Target: WYL domain-containing protein from Sphingomonadales.

Target sequence: MSTNQLLLEAIALKKCVTAVYNGVAMKLAPHVLYTKNNALFIDAITLEKHGEPPREKKLGAFHLQGLNDLQITDSHFEIDELFEPEAEKYEGAALFKISA

Starting nanobody (VHH), numbered sequentially along the chain: QVQLQESGGGLVQAGGSLRLSCTTSGFTSGIFRMSWFRQAPGEEREFVGAIILIVGRTDYADSVKGRFTISRDNAKNTFYLQMNSLKTEDTAVYYCAALDIDNLAGPRSTDIQYWGQGTQVTVSS

All structures and binding outcomes described here came from a structure prediction model, and none was measured.

## Mutant 1: R57S

The replacement R57S in the binder's CDR2 left computed binding essentially unchanged. The model could not reliably place the nanobody on the target with either the long, charged arginine or the small serine, so there were no contacts to compare. The starting nanobody remained the parent sequence.

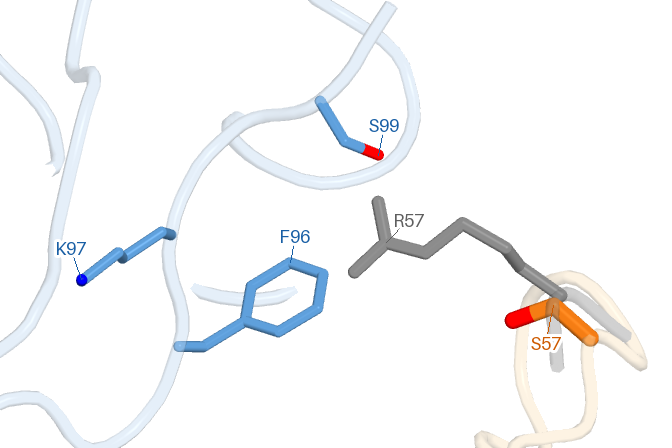
R57S near target Phe96, Lys97 and Ser99, with the old side chain in gray, the new one in orange and target residues in blue. In every panel, a dashed line is a polar contact in that particular model; the description keeps to bonds found in a majority of the models.

## Mutant 2: L104N

L104N, in CDR3, gave a poorer predicted binder and was not kept. Neither version settled into a dependable position on the target, so contacts could not explain the difference. Exchanging leucine for a polar amide may have removed useful hydrophobic surface.

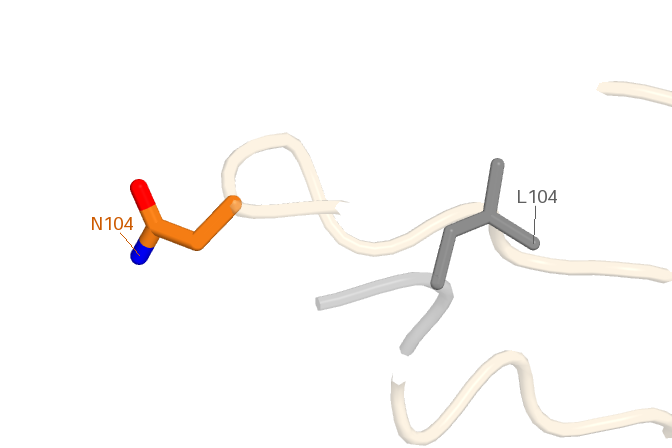
Overlay of L104N, with no target residue near enough to draw.

## Mutant 3: A105L

With A105L in CDR3, computed binding went up. The previously uncertain complex took on a defined arrangement, in which binder Leu105 lay against target Thr35 and Leu40. Leucine probably reached a surface on these strands that alanine's methyl group could not. This mutant became the parent sequence.

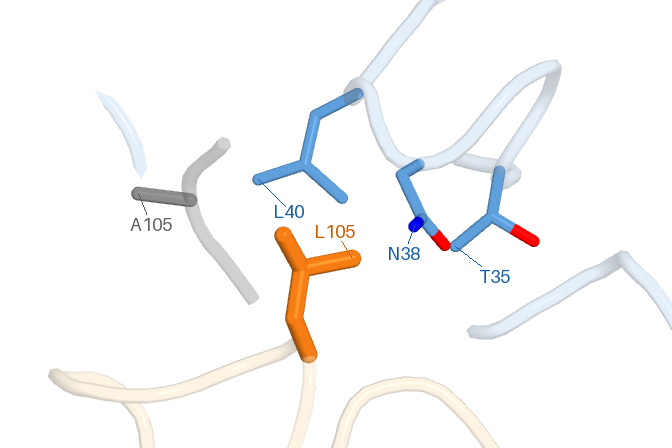
Overlay of A105L beside target Thr35, Asn38 and Leu40.

## Mutant 4: V55F and R57F

Together, the CDR2 replacements V55F and R57F were predicted to destabilize the complex severely. In the parent sequence, binder Val55 touched target Ala12 and Leu13, while binder Arg57 hydrogen-bonded to target Ser99. The mutant had no reliable placement and was dropped. Crowding at position 55 or loss of the arginine's hydrogen bond could have been responsible, but the two effects could not be separated.

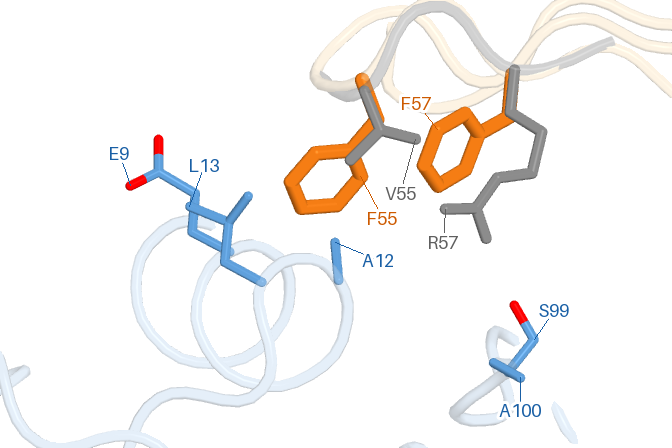
Overlay of V55F and R57F with target Glu9, Ala12, Leu13, Ser99 and Ala100.

## Mutant 5: S29D and I112V

Pairing S29D in CDR1 with I112V in CDR3 made the nanobody less likely to bind, by the model. Binder Ser29 had made no consistent target contact, whereas binder Ile112 had rested on target Leu95. The mutant's orientation was uncertain. The shorter valine, the added negative charge or both may have hurt, and neither was kept.

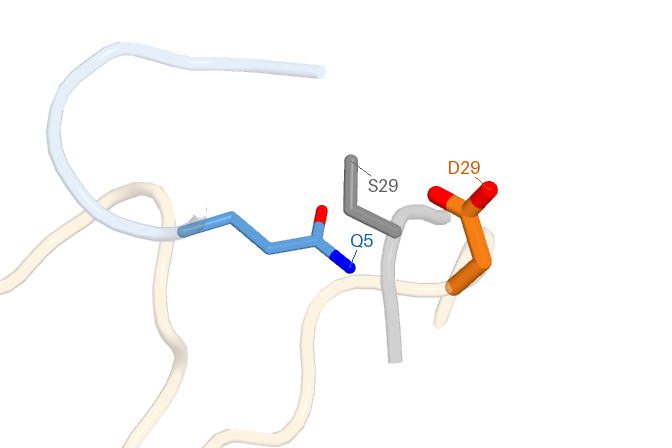
S29D near target Gln5.

## Mutant 6: L53V and V55D

L53V and V55D, both in CDR2, produced a much better predicted binder. Binder position 53 had no lasting target contact before or after. At position 55, valine had lain against target Ala12 and Leu13, but aspartate lay against target Phe96. Binder Ile54 gained contacts with target Ala12 and Phe96, and binder Phe32 with target Leu95, while binder Arg33 lost its hydrogen bond to the backbone of that leucine.

The gain may therefore have come from better hydrophobic packing by nearby residues, although this mutant alone could not assign it to either replacement. Both entered the parent sequence.

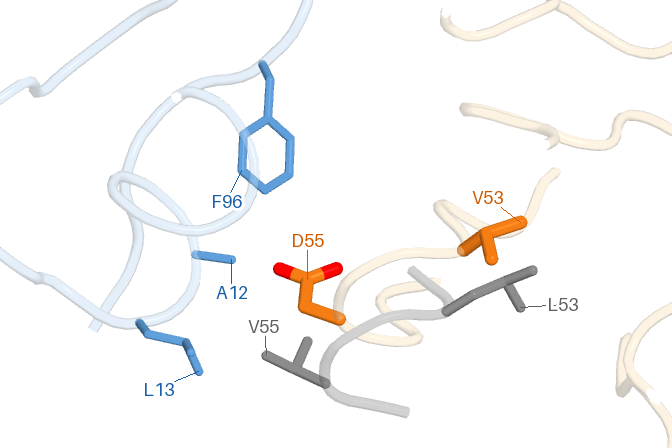
V55D and L53V with target Ala12, Leu13 and Phe96.

## Mutant 7: D102L

Computed binding went down sharply with D102L in CDR3. Binder Asp102 had only grazed target Ser2 and Asn4, yet with leucine the model found no dependable complex. Such light contacts did not explain so large a loss, though aspartate may have supported the loop's shape or suited an exposed site. Asp102 stayed.

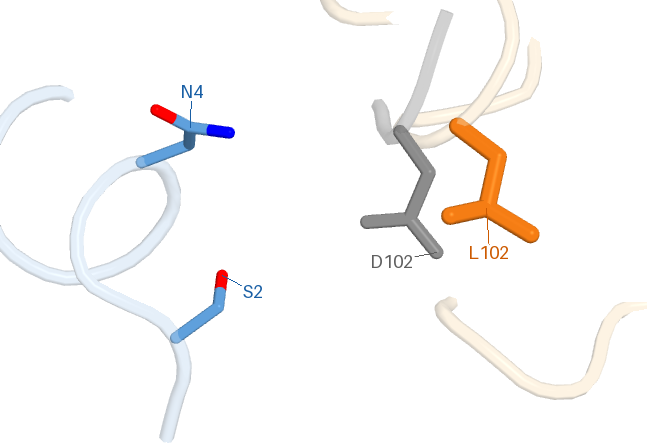
D102L beside target Ser2 and Asn4.

## Mutant 8: I52Y

I52Y in CDR2 was predicted to destabilize the complex and was set aside. Tyrosine contacted target Phe96 just as isoleucine had, and binder Asp55 added a contact with target Ala12. These contacts offered no clear reason for the decline. The larger ring may simply have fitted less comfortably.

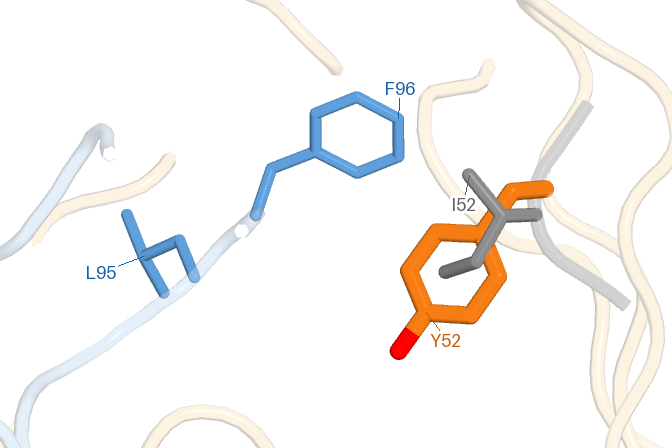
I52Y next to target Leu95 and Phe96.

## Mutant 9: R57W

The CDR2 mutant R57W was a far poorer predicted binder. Binder Arg57 had lain along target Phe96 and hydrogen-bonded to target Ser99 and the backbone of target Lys97. With tryptophan, the nanobody could no longer be placed with confidence. A rigid indole probably could not reproduce arginine's flexible reach and multiple hydrogen-bond donors, and the parent sequence stood.

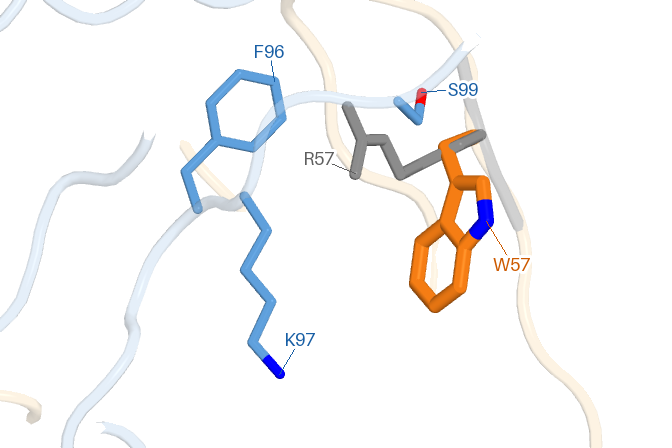
Overlay of R57W with target Phe96, Lys97 and Ser99.

## Mutant 10: R57K and D102N

Combining R57K in CDR2 with D102N in CDR3 left the nanobody much less likely to bind, by the model. The binder shifted on the target. Its Lys57 gave up arginine's contacts, hydrogen-bonded to the backbone of target Ala100 and sat near the like charge of target Lys14. Binder Asn102 hydrogen-bonded to target Ser2.

Binder Ile54 traded target Ala12 and Phe96 for Leu13. Binder Phe32 left target Leu95, whose backbone again bonded to binder Arg33. The new hydrogen bonds apparently did not make up for the lost contacts and possible repulsion. Neither conservative replacement could be blamed alone, and both were discarded.

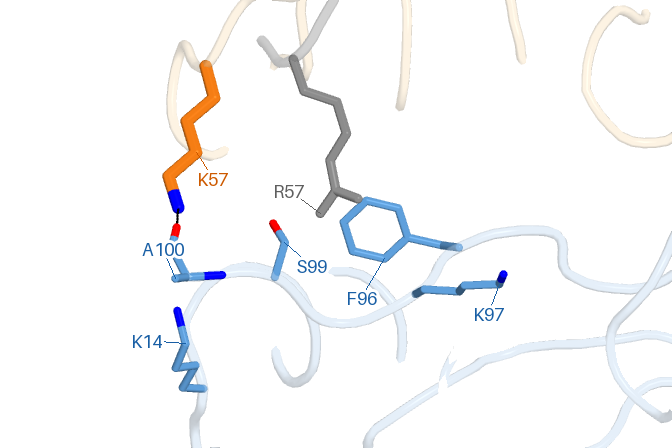
R57K among target Lys14, Phe96, Lys97, Ser99 and Ala100.

## Mutant 11: L105V

After L105V in CDR3, computed binding went down. Binder Leu105 had been covering target Asn38, Ala39 and Leu40, whereas valine made no persistent contact. Neighboring binder Leu104 also came away from target Asn4, Leu40 and Leu95. Like the original alanine, valine seemed too short to hold this part of the loop against the target, and leucine was retained.

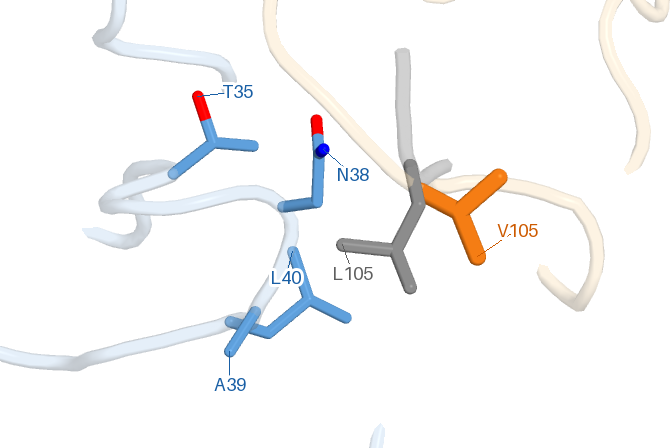
L105V with target Thr35, Asn38, Ala39 and Leu40.

## Mutant 12: D55I

D55I in CDR2 was predicted to destabilize the complex greatly and was not adopted. Isoleucine sat on target Ala12 and Leu13, as valine once had, in place of aspartate's contact with target Phe96. Binder Ile54 lost target Ala12 and Phe96, and binder Phe32 lost target Leu95.

Because binder Val53 was still present, this reversal pointed to Asp55 as an important part of the gain in mutant 6. A hydrophobic residue here may have drawn the loop toward target Leu13 at the expense of better packing elsewhere.

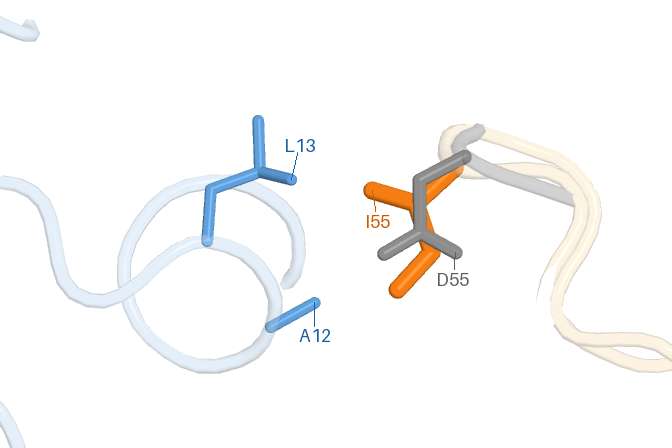
Overlay of D55I beside target Ala12 and Leu13.

## Mutant 13: F32I

F32I in CDR1 yielded a much poorer predicted binder. The ring of binder Phe32 had bridged Leu8 on the target's helix and Leu95 and Phe96 on its strand. With isoleucine, no well-defined complex emerged, suggesting that the smaller, branched side chain could not span this hydrophobic patch. Phenylalanine was kept.

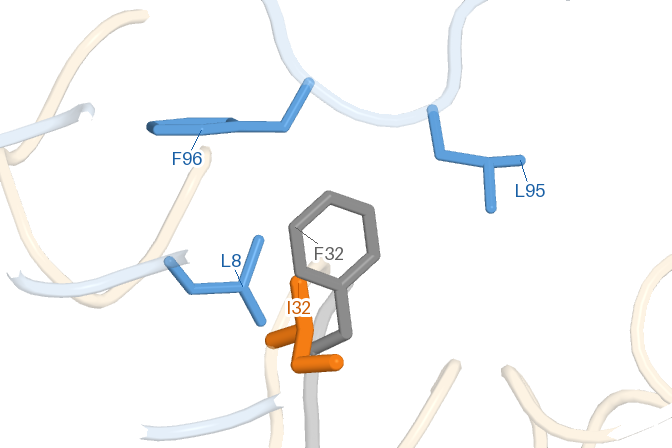
F32I with target Leu8, Leu95 and Phe96.

## Mutant 14: P107F

P107F in CDR3 was predicted to stabilize the complex. Proline had made no sustained contact with the target, while phenylalanine lay across target Ala93, Ala94 and Leu95. The small alanines plausibly left room for a ring to bury more nonpolar surface, although removing proline could also have relaxed the loop. P107F joined the parent sequence.

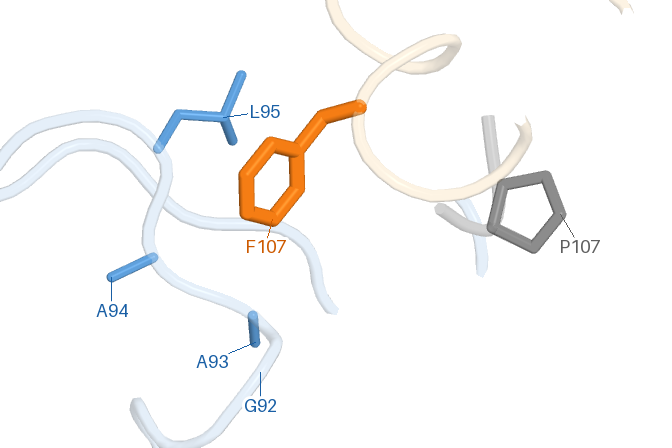
Overlay of P107F along target Gly92, Ala93, Ala94 and Leu95.

## Mutant 15: L104P

With L104P in CDR3, the nanobody was far less likely to bind, by the model. Binder Leu104 had nestled among target Asn4, Leu40 and Leu95, and the mutant lacked a trustworthy placement. Proline both shortens the side chain and constrains the backbone, and either could have disrupted this packing. The replacement was rejected.

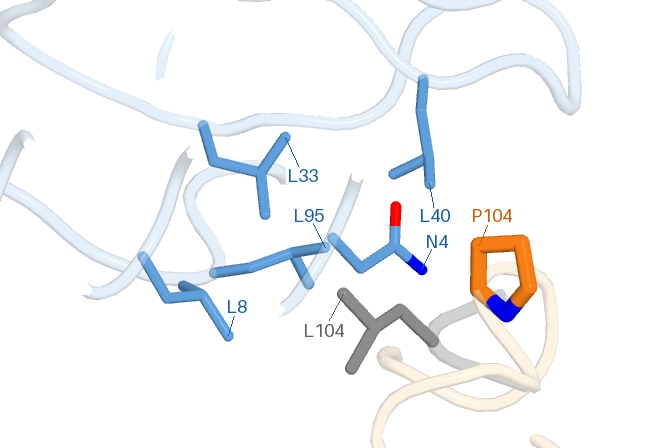
L104P among target Asn4, Leu8, Leu33, Leu40 and Leu95.

## Mutant 16: I101Q and L104V

The CDR3 pair I101Q and L104V sent computed binding steeply down and was not carried forward. Binder Ile101 had touched target Gln5 and made a backbone hydrogen bond to target Asn4, while binder Leu104 had contacted target Asn4, Leu40 and Leu95. The mutant's position on the target was unresolved. A need for leucine at 104 would fit the asparagine and proline results, but the polar glutamine at 101 might also have contributed.

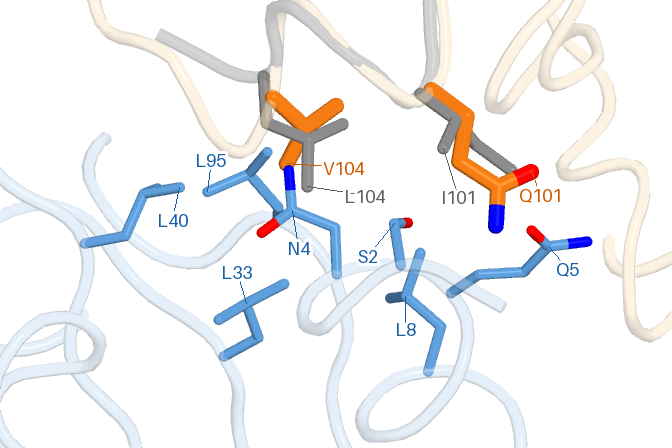
Overlay of L104V and I101Q with target Ser2, Asn4, Gln5, Leu8, Leu33, Leu40 and Leu95.

## Mutant 17: I101V

I101V in CDR3 gave about as good a predicted binder as the parent sequence. Valine preserved the backbone hydrogen bond to target Asn4 and the contact with target Gln5, and also leaned on that asparagine. Isoleucine's extra carbon thus appeared dispensable, but with no clear gain, Ile101 remained.

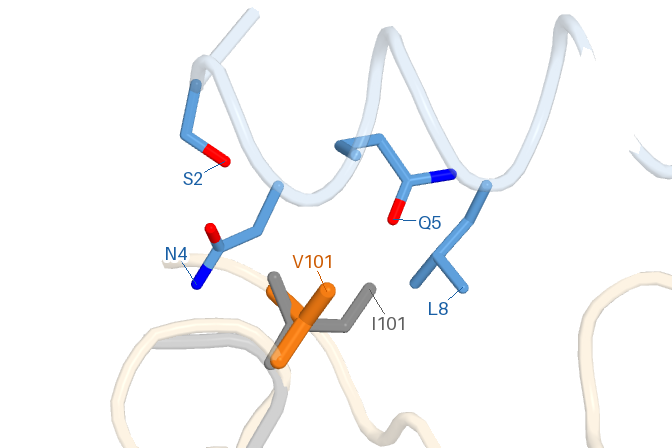
I101V near target Ser2, Asn4, Gln5 and Leu8.

## Mutant 18: I54D

The CDR2 replacement I54D was predicted to destabilize the complex strongly. Binder Ile54 had fitted against target Leu8, Glu9, Ala12 and Phe96, and with aspartate the model could not settle on an arrangement. Burying a carboxylate in a largely nonpolar site, next to the negative target Glu9, was probably costly. Isoleucine stayed.

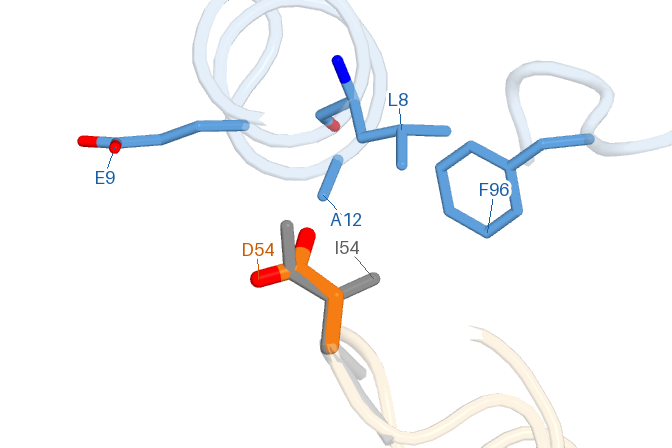
Overlay of I54D with target Leu8, Glu9, Ala12 and Phe96.

## Mutant 19: D55Q

D55Q in CDR2 made a far poorer predicted binder and was not kept. Glutamine maintained the contact with target Phe96, and also touched target Ala12 and hydrogen-bonded to its backbone. However, binder Ile54 lost target Leu8, and binder Arg57 lost both target Phe96 and its bond to the target Lys97 backbone. Polarity alone seemed insufficient here, with the longer side chain gaining contacts at its neighbors' expense.

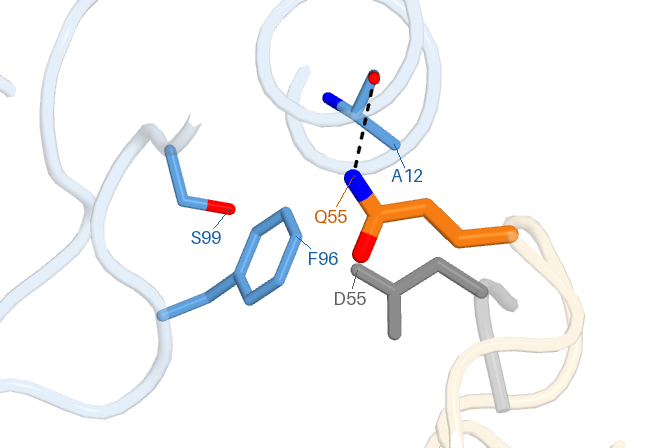
D55Q beside target Ala12, Phe96 and Ser99.

## Final design

The best design was mutant 14, carrying L53V, V55D, A105L and P107F. It was a much better predicted binder than the starting nanobody, and its interface was modelled with moderate confidence.

Final sequence: QVQLQESGGGLVQAGGSLRLSCTTSGFTSGIFRMSWFRQAPGEEREFVGAIIVIDGRTDYADSVKGRFTISRDNAKNTFYLQMNSLKTEDTAVYYCAALDIDNLLGFRSTDIQYWGQGTQVTVSS

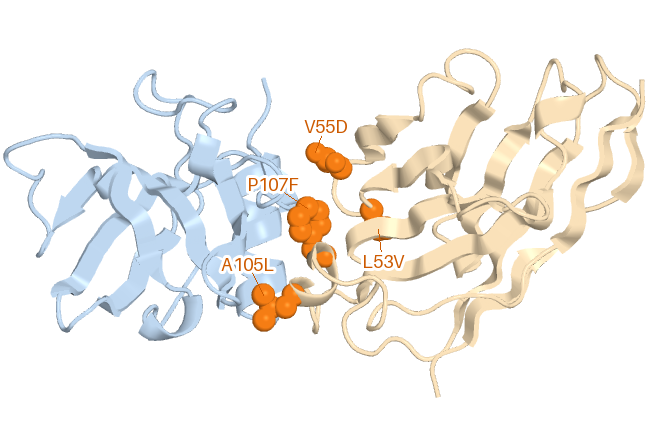
The whole final complex, with the target in pale blue, the binder in pale orange and side chains that differ from the start as orange spheres.

## What the target wanted from a binder

The predictions favored hydrophobic coverage of the target's Leu8, Ala12, Leu40, Leu95 and Phe96. On the binder, this meant an aromatic ring at 32, isoleucines at 52 and 54, leucines at 104 and 105, and phenylalanine at 107. Hydrogen bonds complemented this packing, from binder Arg57 to target Lys97 and Ser99, and from the backbone at binder position 101, where isoleucine or valine served, to target Asn4. Binder Arg108 touched target Thr35 and bonded to the target Gly92 backbone, but was never varied. Aspartate was preferred at binder position 55, apparently because it let neighboring residues pack well, and at 102 for less clear reasons.

The predictions disfavored smaller side chains at binder positions 32 and 105, tyrosine at 52, negative charge at 54, isoleucine or glutamine at 55, leucine at 102, and asparagine or proline at 104. Once the complex was defined, every mutant lacking Arg57 also fared much worse. Added contacts were favored when they extended the existing interface, and disfavored when they displaced the packing around target Leu95 and Phe96.